Minibinder design against a clostridial YARHG domain

The target is a YARHG domain-containing protein from an unclassified Clostridium, possibly just one domain of it: MAENTNTQDDYYIFPDSDSRYYTEDELRMCADEELRLGRNEIYARHGYIFGSADLNSYFQSMNWYHGYLTADQFDDSVLNEYERANLDMIKREEEWRK

The starting design is a 79-residue minibinder: MDEKLRELVDYAEYLYKEEGMSAGAALVLFVRRVAALGYDKKVVYERYDYLRERGVDEGEALLDSLYYAYEYFRERRAQ

Predicted structure:
């Protein structure tokens, strides 16, 4: 047990999107809105500031979220290989459901 | 009475009505928080989907689902 095991009611949709690959089967179990919000959550974890009231209000409600990078300031190079793969998988699942 | 559960309902409703959150995002926000307390998220999603399939407006379906889940969960132990 980690000494700093904070009870993290962080409410992540994809809590380990930066450290493992999600599977197609797991994503198939997600609601449409969970896929949309979870995709955006990967950016939110890096401080991305959303322009829409919808996404902005959602992530502002999360105690882990600290927005400091506008779209013009954000550089996708901050995403690691897990995050990039997971974004691609989530986008594919969203496209499949169309 | 489960004060925490009522707070979660009120918060999702507030964000939807006052802060511009979409019904879908408010639903997910609520689901994540009740799931963290051990409640079954399927109760919420199945009610919402049922209403949407029958043509109920997104906002009405959201609010109904929040209160339906509240009644359902307060009569049951968290899992």
């Amino acid at each position: 047990m980690a000494e700093n095991t904070n009870t993290q009611d962080d409410y992540y949709i994809f809590p380990d999107s930066d450290s493992r690959y999600y599977t197609e089967d797991e994503l198939r179990m997600c609601a449409d809105e969970e896929l949309r919000l979870g995709r955006n959550e990967i950016y939110a974890r890096h401080g991305y500031i959303f322009g829409s009231a919808d996404l902005n209000s959602y992530f502002q409600s999360m105690n882990w979220y600290h927005g400091y990078l506008t779209a013009d300031q954000f550089d996708d190079s901050v995403l690691n290989e897990y995050e990039r793969a997971n974004l691609d998988m989530i986008k594919r699942e969203e496209e499949w459901r169309k | 009475m489960d004060e925490k559960l009522r707070e979660l309902v009120d918060y999702a409703e507030y964000l939807y009505k006052e802060e511009g959150m979409s019904a879908g995002a408010a639903l997910v926000l609520f689901v994540r928080r009740v799931a963290a307390l051990g409640y079954d998220k399927k109760v919420v999603y199945e009610r919402y989907d049922y209403l949407r399939e029958r043509g109920v407006d997104e906002g009405e379906a959201l609010l109904d689902s929040l209160y339906y889940a509240y009644e359902y969960f307060r009569e049951r132990r968290a899992q």

The site combines helical target residues (M29, E33, E34, R36, L37, A53, D54, S57, Y58, S61) with loop residues (Y11, Y12, I13, A31, M62). The binder's helix 2 lies across it, with A25, V28 and L29 against a hydrophobic patch of target I13, L37 and Y58. Binder S22, in the preceding loop, hydrogen-bonds to target D54, while K41 and Y45 on helix 3 meet target E34. All structures and outcomes here come from a prediction model, not from experiments.

Step 1. S22K, L29I and R32K together weaken predicted binding relative to the starting design. Binder S22 hydrogen-bonds to target D54, L29 rests against target Y58, and R32 lies on target I13 while bonding to the backbone of target Y12. The variant has no reliable pose. Lysine could pair with an aspartate, but it probably cannot reproduce serine's short-range geometry, and the other substitutions alter shape at close contacts.

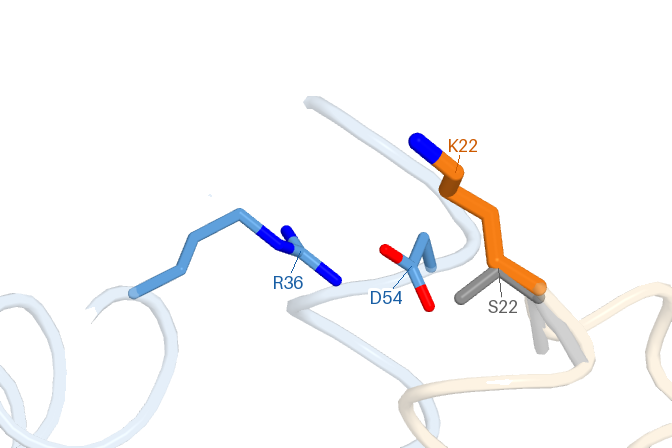
Binder S22K, overlaid on the earlier pose near target R36 and D54, with the old side chain gray, the new one orange and target residues blue. The close-ups each come from a single predicted structure, whose polar contacts are dashed; the text goes by what most predictions agree on, which may be fewer bonds.

Step 2. With E19K and G24Y, predicted affinity falls sharply. Binder E19, on helix 1, only grazes target A53 and S57, and G24, early in helix 2, only grazes target E33. The model cannot place the variant with confidence. A tyrosine ring may be too large for the space beside E33, though the charge reversal could also contribute.

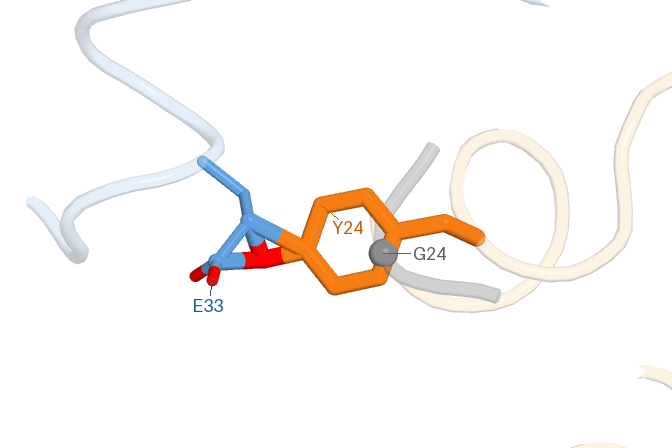
Binder G24Y beside target E33.

Step 3. The combination of M21T, K41Y and Y45K is disfavored by the calculation. Binder M21 lies against target S57 and Y58, K41 forms a salt bridge with target E34, and Y45 covers target A31 and E34, hydrogen-bonding to the latter. No dependable pose remains. Threonine lacks methionine's reach, and lysine at 45 offers charge without a flat ring, so lost packing is a plausible cause.

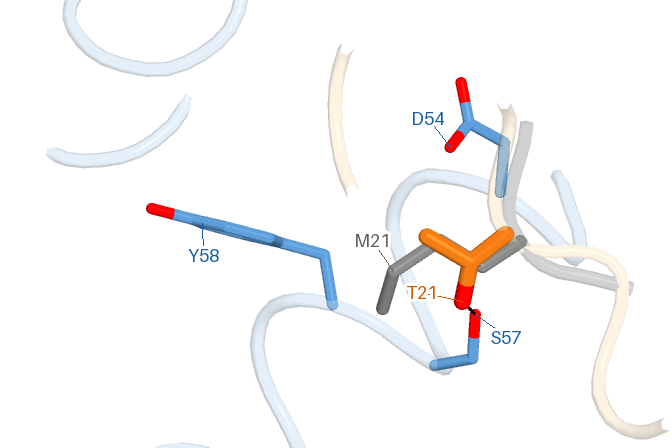
Binder M21T with target D54, S57 and Y58.

Step 4. G24P with V31A makes the modelled interaction much stronger. Binder P24 packs against target E33, which glycine hardly reached. Binder V31 only brushed target E34 and the alanine has no stable contact, but binder R32 gains a salt bridge to E34. Proline suits the first turn of a helix and may stiffen it, while the smaller alanine may give R32 room. Their shares cannot be separated, and both carry forward in what is now the current lead.

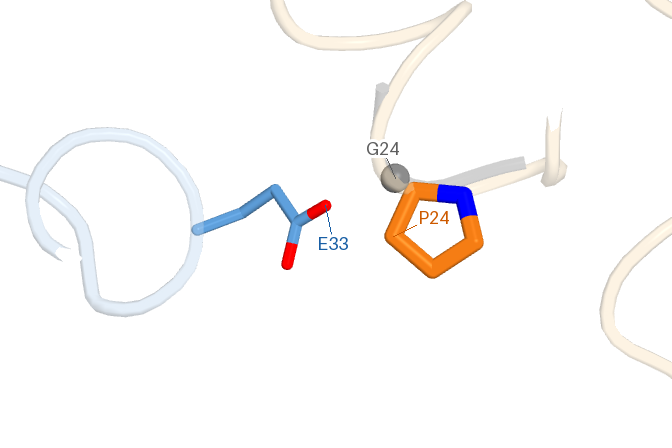
Binder G24P next to target E33.

Step 5. Predicted affinity falls with E18N, A36R and E75K. Binder positions 18 and 75 make no lasting target contact before or after. On helix 2, R36 lies against target Y11, which alanine only skimmed. The added contact does not explain the decline; the shift toward positive charge might affect the binder's own helices.

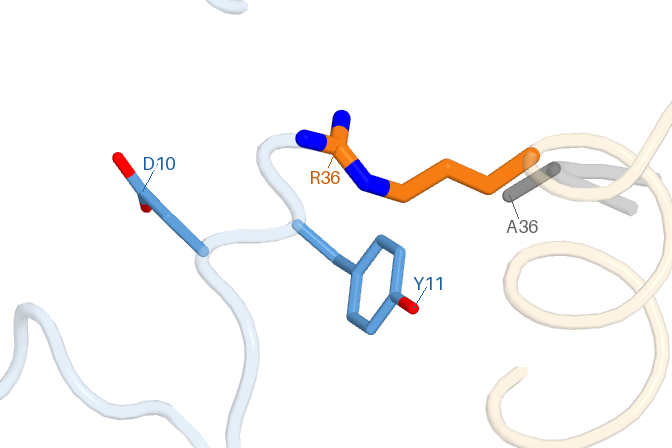
Binder A36R near target D10 and Y11.

Step 6. A25Y and V28A are predicted to be severely damaging, and the pose becomes uncertain. In the current lead, binder A25 sits against target L37, and V28 nestles among target E33, E34 and L37. The pair adds bulk where a methyl group fits and removes it where valine fills space, so crowding, a cavity or both are likely.

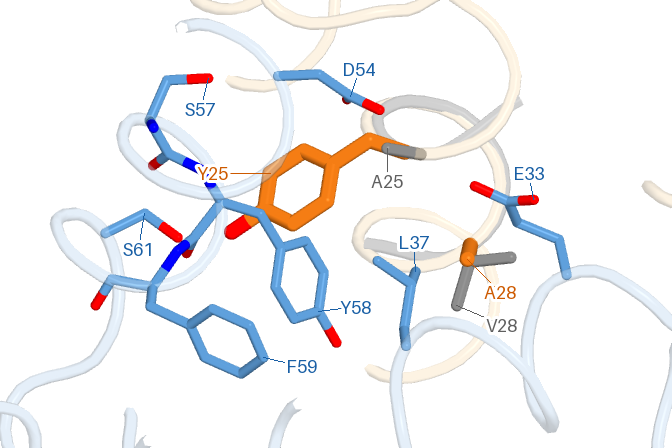
Binder A25Y and V28A, overlaid on the earlier pose near target E33, L37, D54 and Y58.

Step 7. A36R returns, this time with E53S, and the modelled interaction gets much weaker. Binder R36 packs against target Y11 and forms a salt bridge with target D9, while binder position 53, on helix 3, stays out of contact. Again the contacts do not account for the loss. Arginine at 36 is common to steps 5 and 7, which makes it suspect, but neither tests it alone.

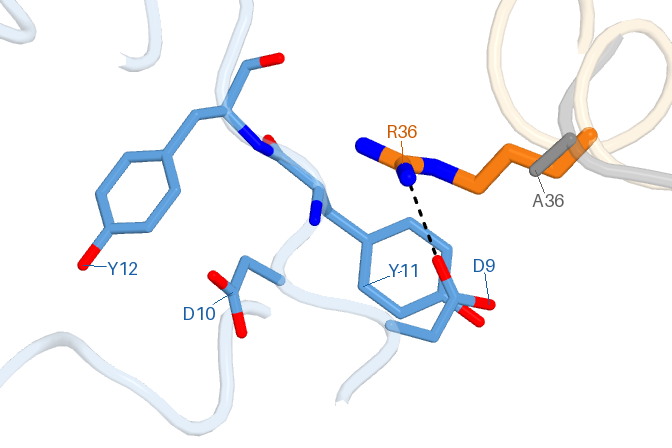
Binder A36R with target D9, D10, Y11 and Y12.

Step 8. The calculation strongly disfavors Y11H with L15K. Both sit on binder helix 1 facing target S61, which the tyrosine packs against and the leucine just reaches. No pose is trustworthy afterward. A smaller, more polar ring and a charged side chain may strip nonpolar surface from this edge or loosen the helix's packing within the binder.

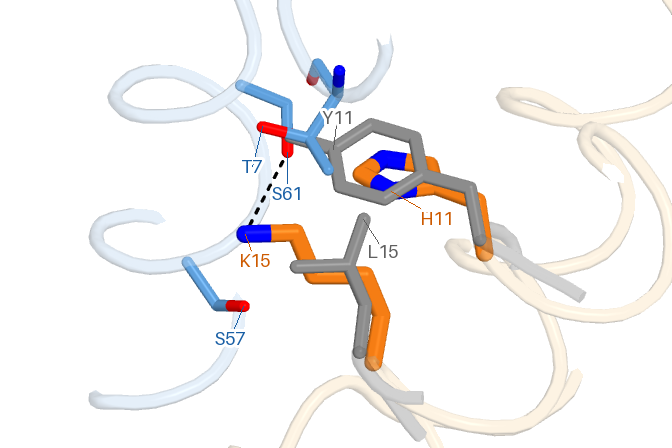
Binder L15K and Y11H near target T7, S57 and S61.

Step 9. Y11F, K41Y and Y68W are predicted to strengthen binding. Binder F11 keeps the contact with target S61, so the tyrosine hydroxyl appears unnecessary. Binder Y41 gives up the salt bridge and only skims target E34, perhaps affordable because binder R32 now pairs with that glutamate. Position 68, on helix 4, stays clear of the target. No new contact explains the gain, and all three substitutions enter the current lead.

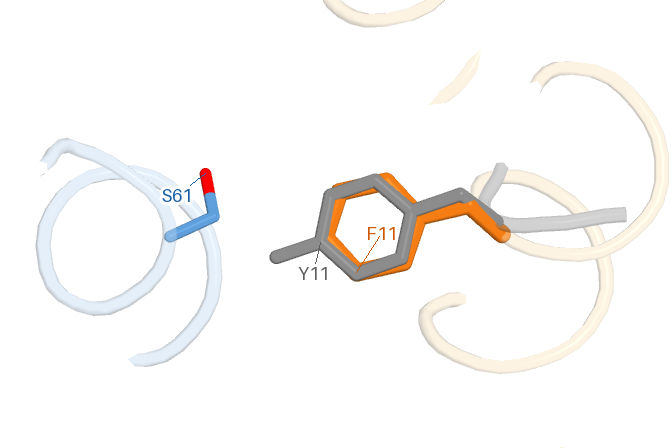
Binder Y11F against target S61.

Step 10. Predicted affinity drops steeply with L15K, E19K and Y45W. The binder gains hydrogen bonds, from K15 to target S57 and S61, from K19 to S57, and from the G20 backbone to that of target D54. However, W45 touches only target A31, losing tyrosine's packing and hydrogen bond with target E34. That loss may outweigh the additions, since exposed hydrogen bonds compete with water and often contribute little.

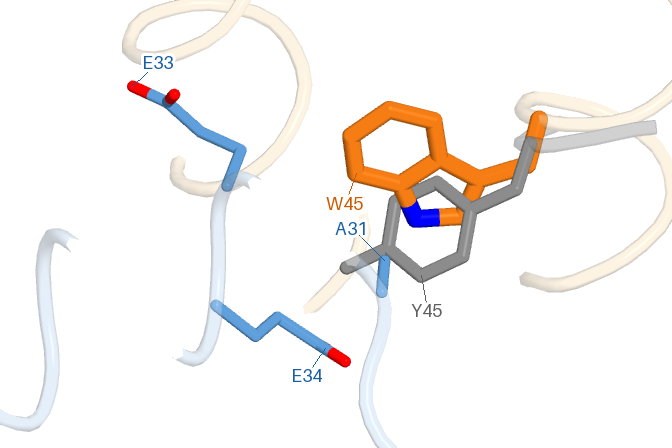
Binder Y45W with target A31, E33 and E34.

Step 11. A25W, R33Q and A36Y are predicted to weaken binding greatly, and the binder has no convincing placement. In the current lead, A25 touches target L37 and makes a backbone hydrogen bond to target E33. Binder R33 and A36 both rest on target Y11, and R33 also bonds to the backbone of target S61. Large rings probably crowd the alanine sites, as suspected at 25 in step 6, and glutamine has less reach than arginine.

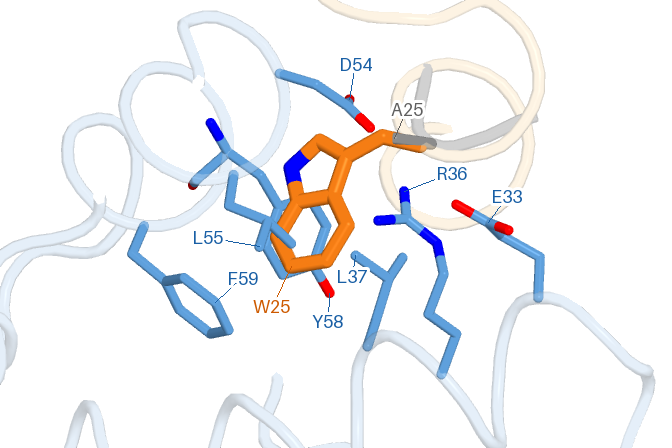
Binder A25W, overlaid on the earlier pose near target E33, R36, L37, D54 and Y58.

Step 12. With G20S, L29F and Y45D, the modelled interaction is far weaker and the pose unresolved. Binder G20 lies in the loop, just short of target A53, D54 and S57, where glycine's flexibility may matter. Phenylalanine at 29 could overfill leucine's place against target Y58. Aspartate at 45 replaces a ring that bonds to target E34 with a charge likely to repel it.

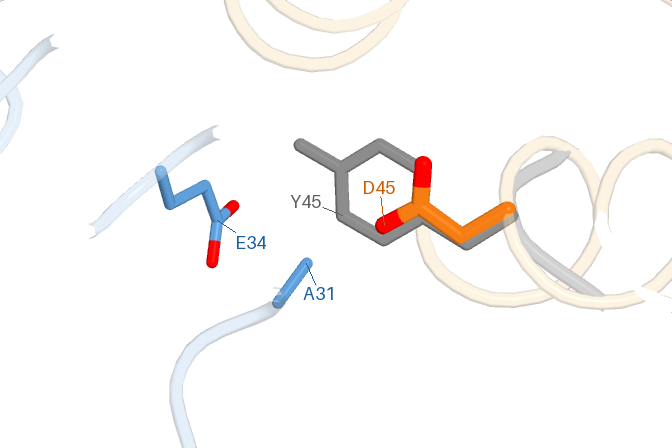
Binder Y45D, overlaid on the earlier pose beside target A31 and E34.

Step 13. R33K and Y45E are heavily disfavored by the calculation, which finds no secure pose. Lysine keeps the charge of binder R33 but lacks the flat guanidinium group suited to lying on target Y11 and bonding to the backbone of target S61. Glutamate at 45 again brings an acid toward target E34. Either change could be responsible.

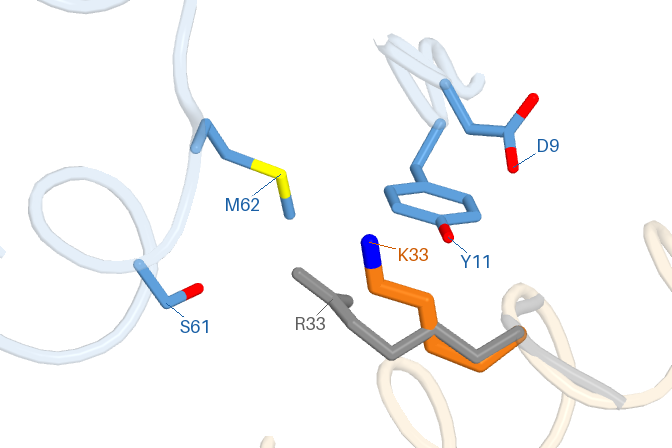
Binder R33K, overlaid on the earlier pose with target D9, Y11, S61 and M62.

Step 14. A25P, V28L and L29D bring a large fall in predicted affinity, with no reliable pose. All three alter the center of binder helix 2. Proline removes the backbone NH at 25, the likely donor to target E33. Leucine changes the shape that fits against target E33, E34 and L37, and aspartate puts a charge where L29 meets the ring of target Y58.

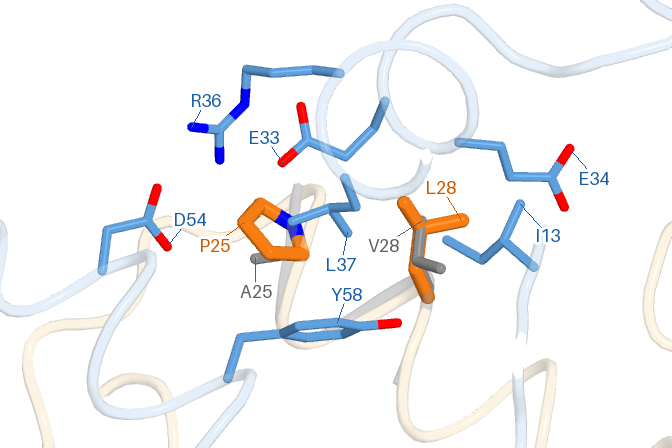
Binder V28L and A25P, overlaid on the earlier pose near target I13, E33, E34, L37 and Y58.

Step 15. K4E, M21Y and A31V are predicted to be very damaging. The binder adopts a different pose, in which Y21 lies against target V78 instead of methionine's partners, target S57 and Y58. Binder positions 4 and 31 make no stable contact in either pose. Tyrosine may fit the original site poorly, but restoring valine also undoes part of step 4.

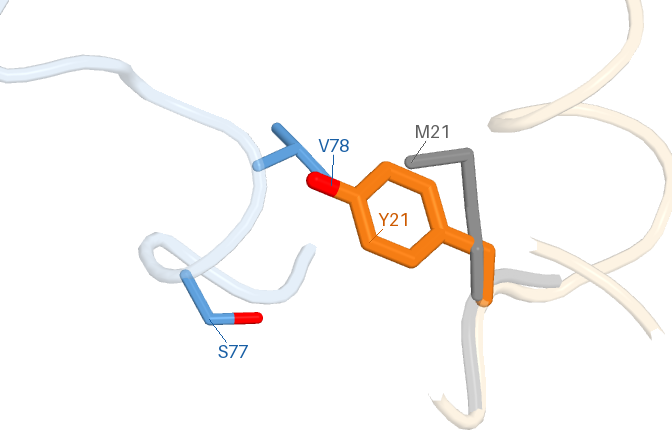
Binder M21Y near target S77 and V78, with the old binder overlaid on the new pose.

Step 16. The modelled interaction weakens greatly with M21T, R33M and Y41I, and the pose is uncertain. As in step 3, threonine probably falls short of target S57 and Y58. Methionine at 33 could still cover target Y11 but cannot donate arginine's hydrogen bond to target S61. Binder Y41 scarcely meets target E34, so its replacement has less contact to disturb.

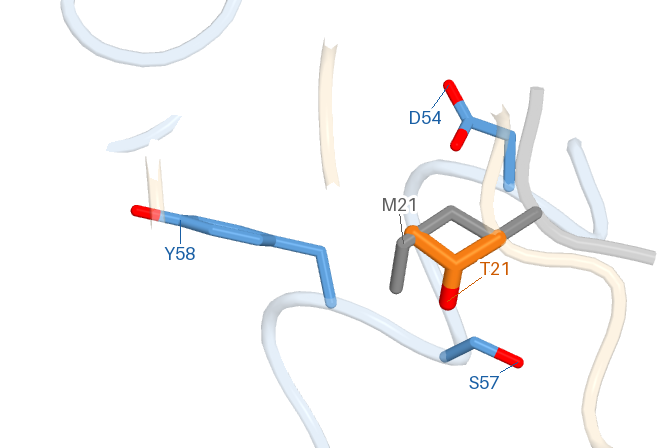
Binder M21T beside target D54, S57 and Y58.

Step 17. G20W, S22N and R33I send predicted affinity far down, leaving no credible pose. Tryptophan adds great bulk to the binder loop beside target A53, D54 and S57. Asparagine can form hydrogen bonds, but may not match serine's close fit to D54. Isoleucine at 33 has no side-chain donor for the backbone of target S61.

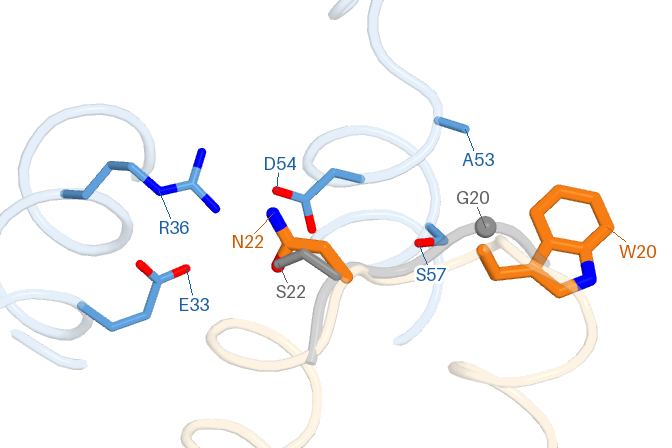
Binder S22N and G20W, overlaid on the earlier pose near target E33, R36, A53, D54 and S57.

Step 18. The calculation strongly disfavors F11S, E19T and S22R, and cannot settle on a pose. Serine removes the binder ring that lies against target S61, while position 19 has only marginal contact to lose. Arginine at 22, like lysine in step 1, complements target D54 in charge but is probably too long for serine's place.

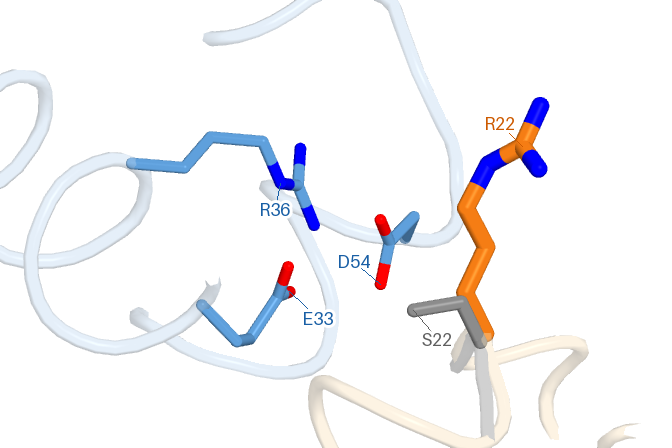
Binder S22R, overlaid on the earlier pose with target E33, R36 and D54.

Step 19. R32K with R33Y is predicted to weaken binding sharply, again without a dependable pose. Binder R32 links the backbone of target Y12, the side chain of I13 and the carboxylate of E34, which lysine's single amino group is unlikely to manage. Tyrosine at 33 might stack on target Y11 yet miss the bond to target S61.

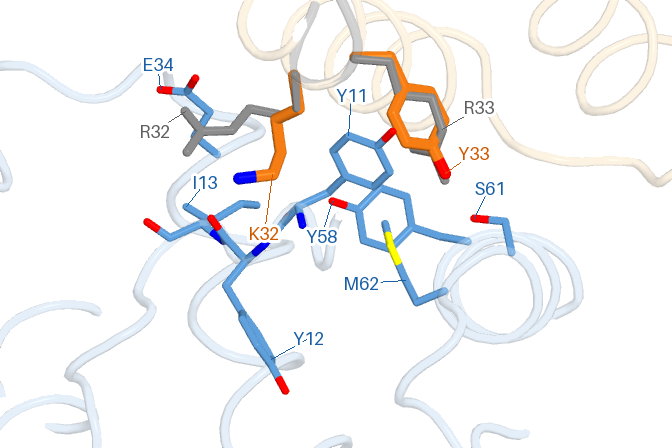
Binder R32K and R33Y, overlaid on the earlier pose near target Y11, Y12, I13, E34 and S61.

The best design overall comes from step 9 and carries Y11F, G24P, V31A, K41Y and Y68W. Its interface is confidently modelled, and its predicted binding is far stronger than that of the start: MDEKLRELVDFAEYLYKEEGMSAPAALVLFARRVAALGYDYKVVYERYDYLRERGVDEGEALLDSLYWAYEYFRERRAQ

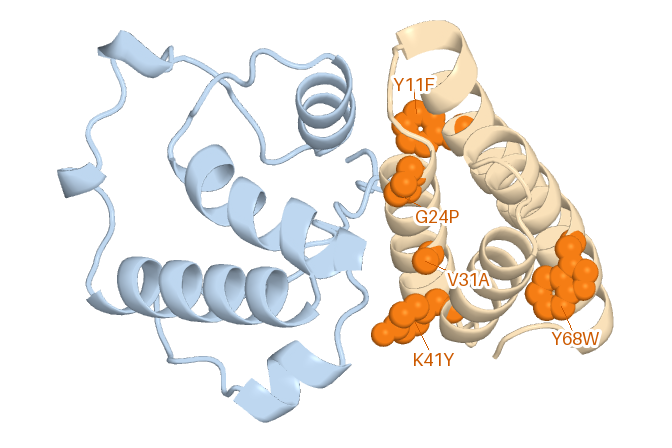
The final complex, with the target pale blue, the binder pale orange and the side chains that differ from the start as orange spheres.

Because every step combines substitutions, preferences at single positions are inferences. The predictions favor a closely fitted helix 2, with proline at binder position 24 against target E33, alanine at 25 and valine at 28 against target L37, leucine at 29 against target Y58, and alanine at 31 and 36. They favor arginine at both 32 and 33, the first reaching target Y12, I13 and E34, the second target Y11 and S61. Around that helix, the binder does best with a phenyl ring at 11 against target S61, methionine at 21 against target S57 and Y58, serine at 22 for target D54, and tyrosine at 45 over target A31 and E34. The salt bridge from position 41 appears dispensable with R32 paired to E34.

The calculations argue against large rings at binder positions 20, 21, 24 and 25, acids at 29 or 45, lysine at 15 or 19, longer side chains at 22, and replacement of either arginine, even by lysine. Although the site is rich in acids, the predictions favor a close fit over added positive charge or extra polar contacts at the rim.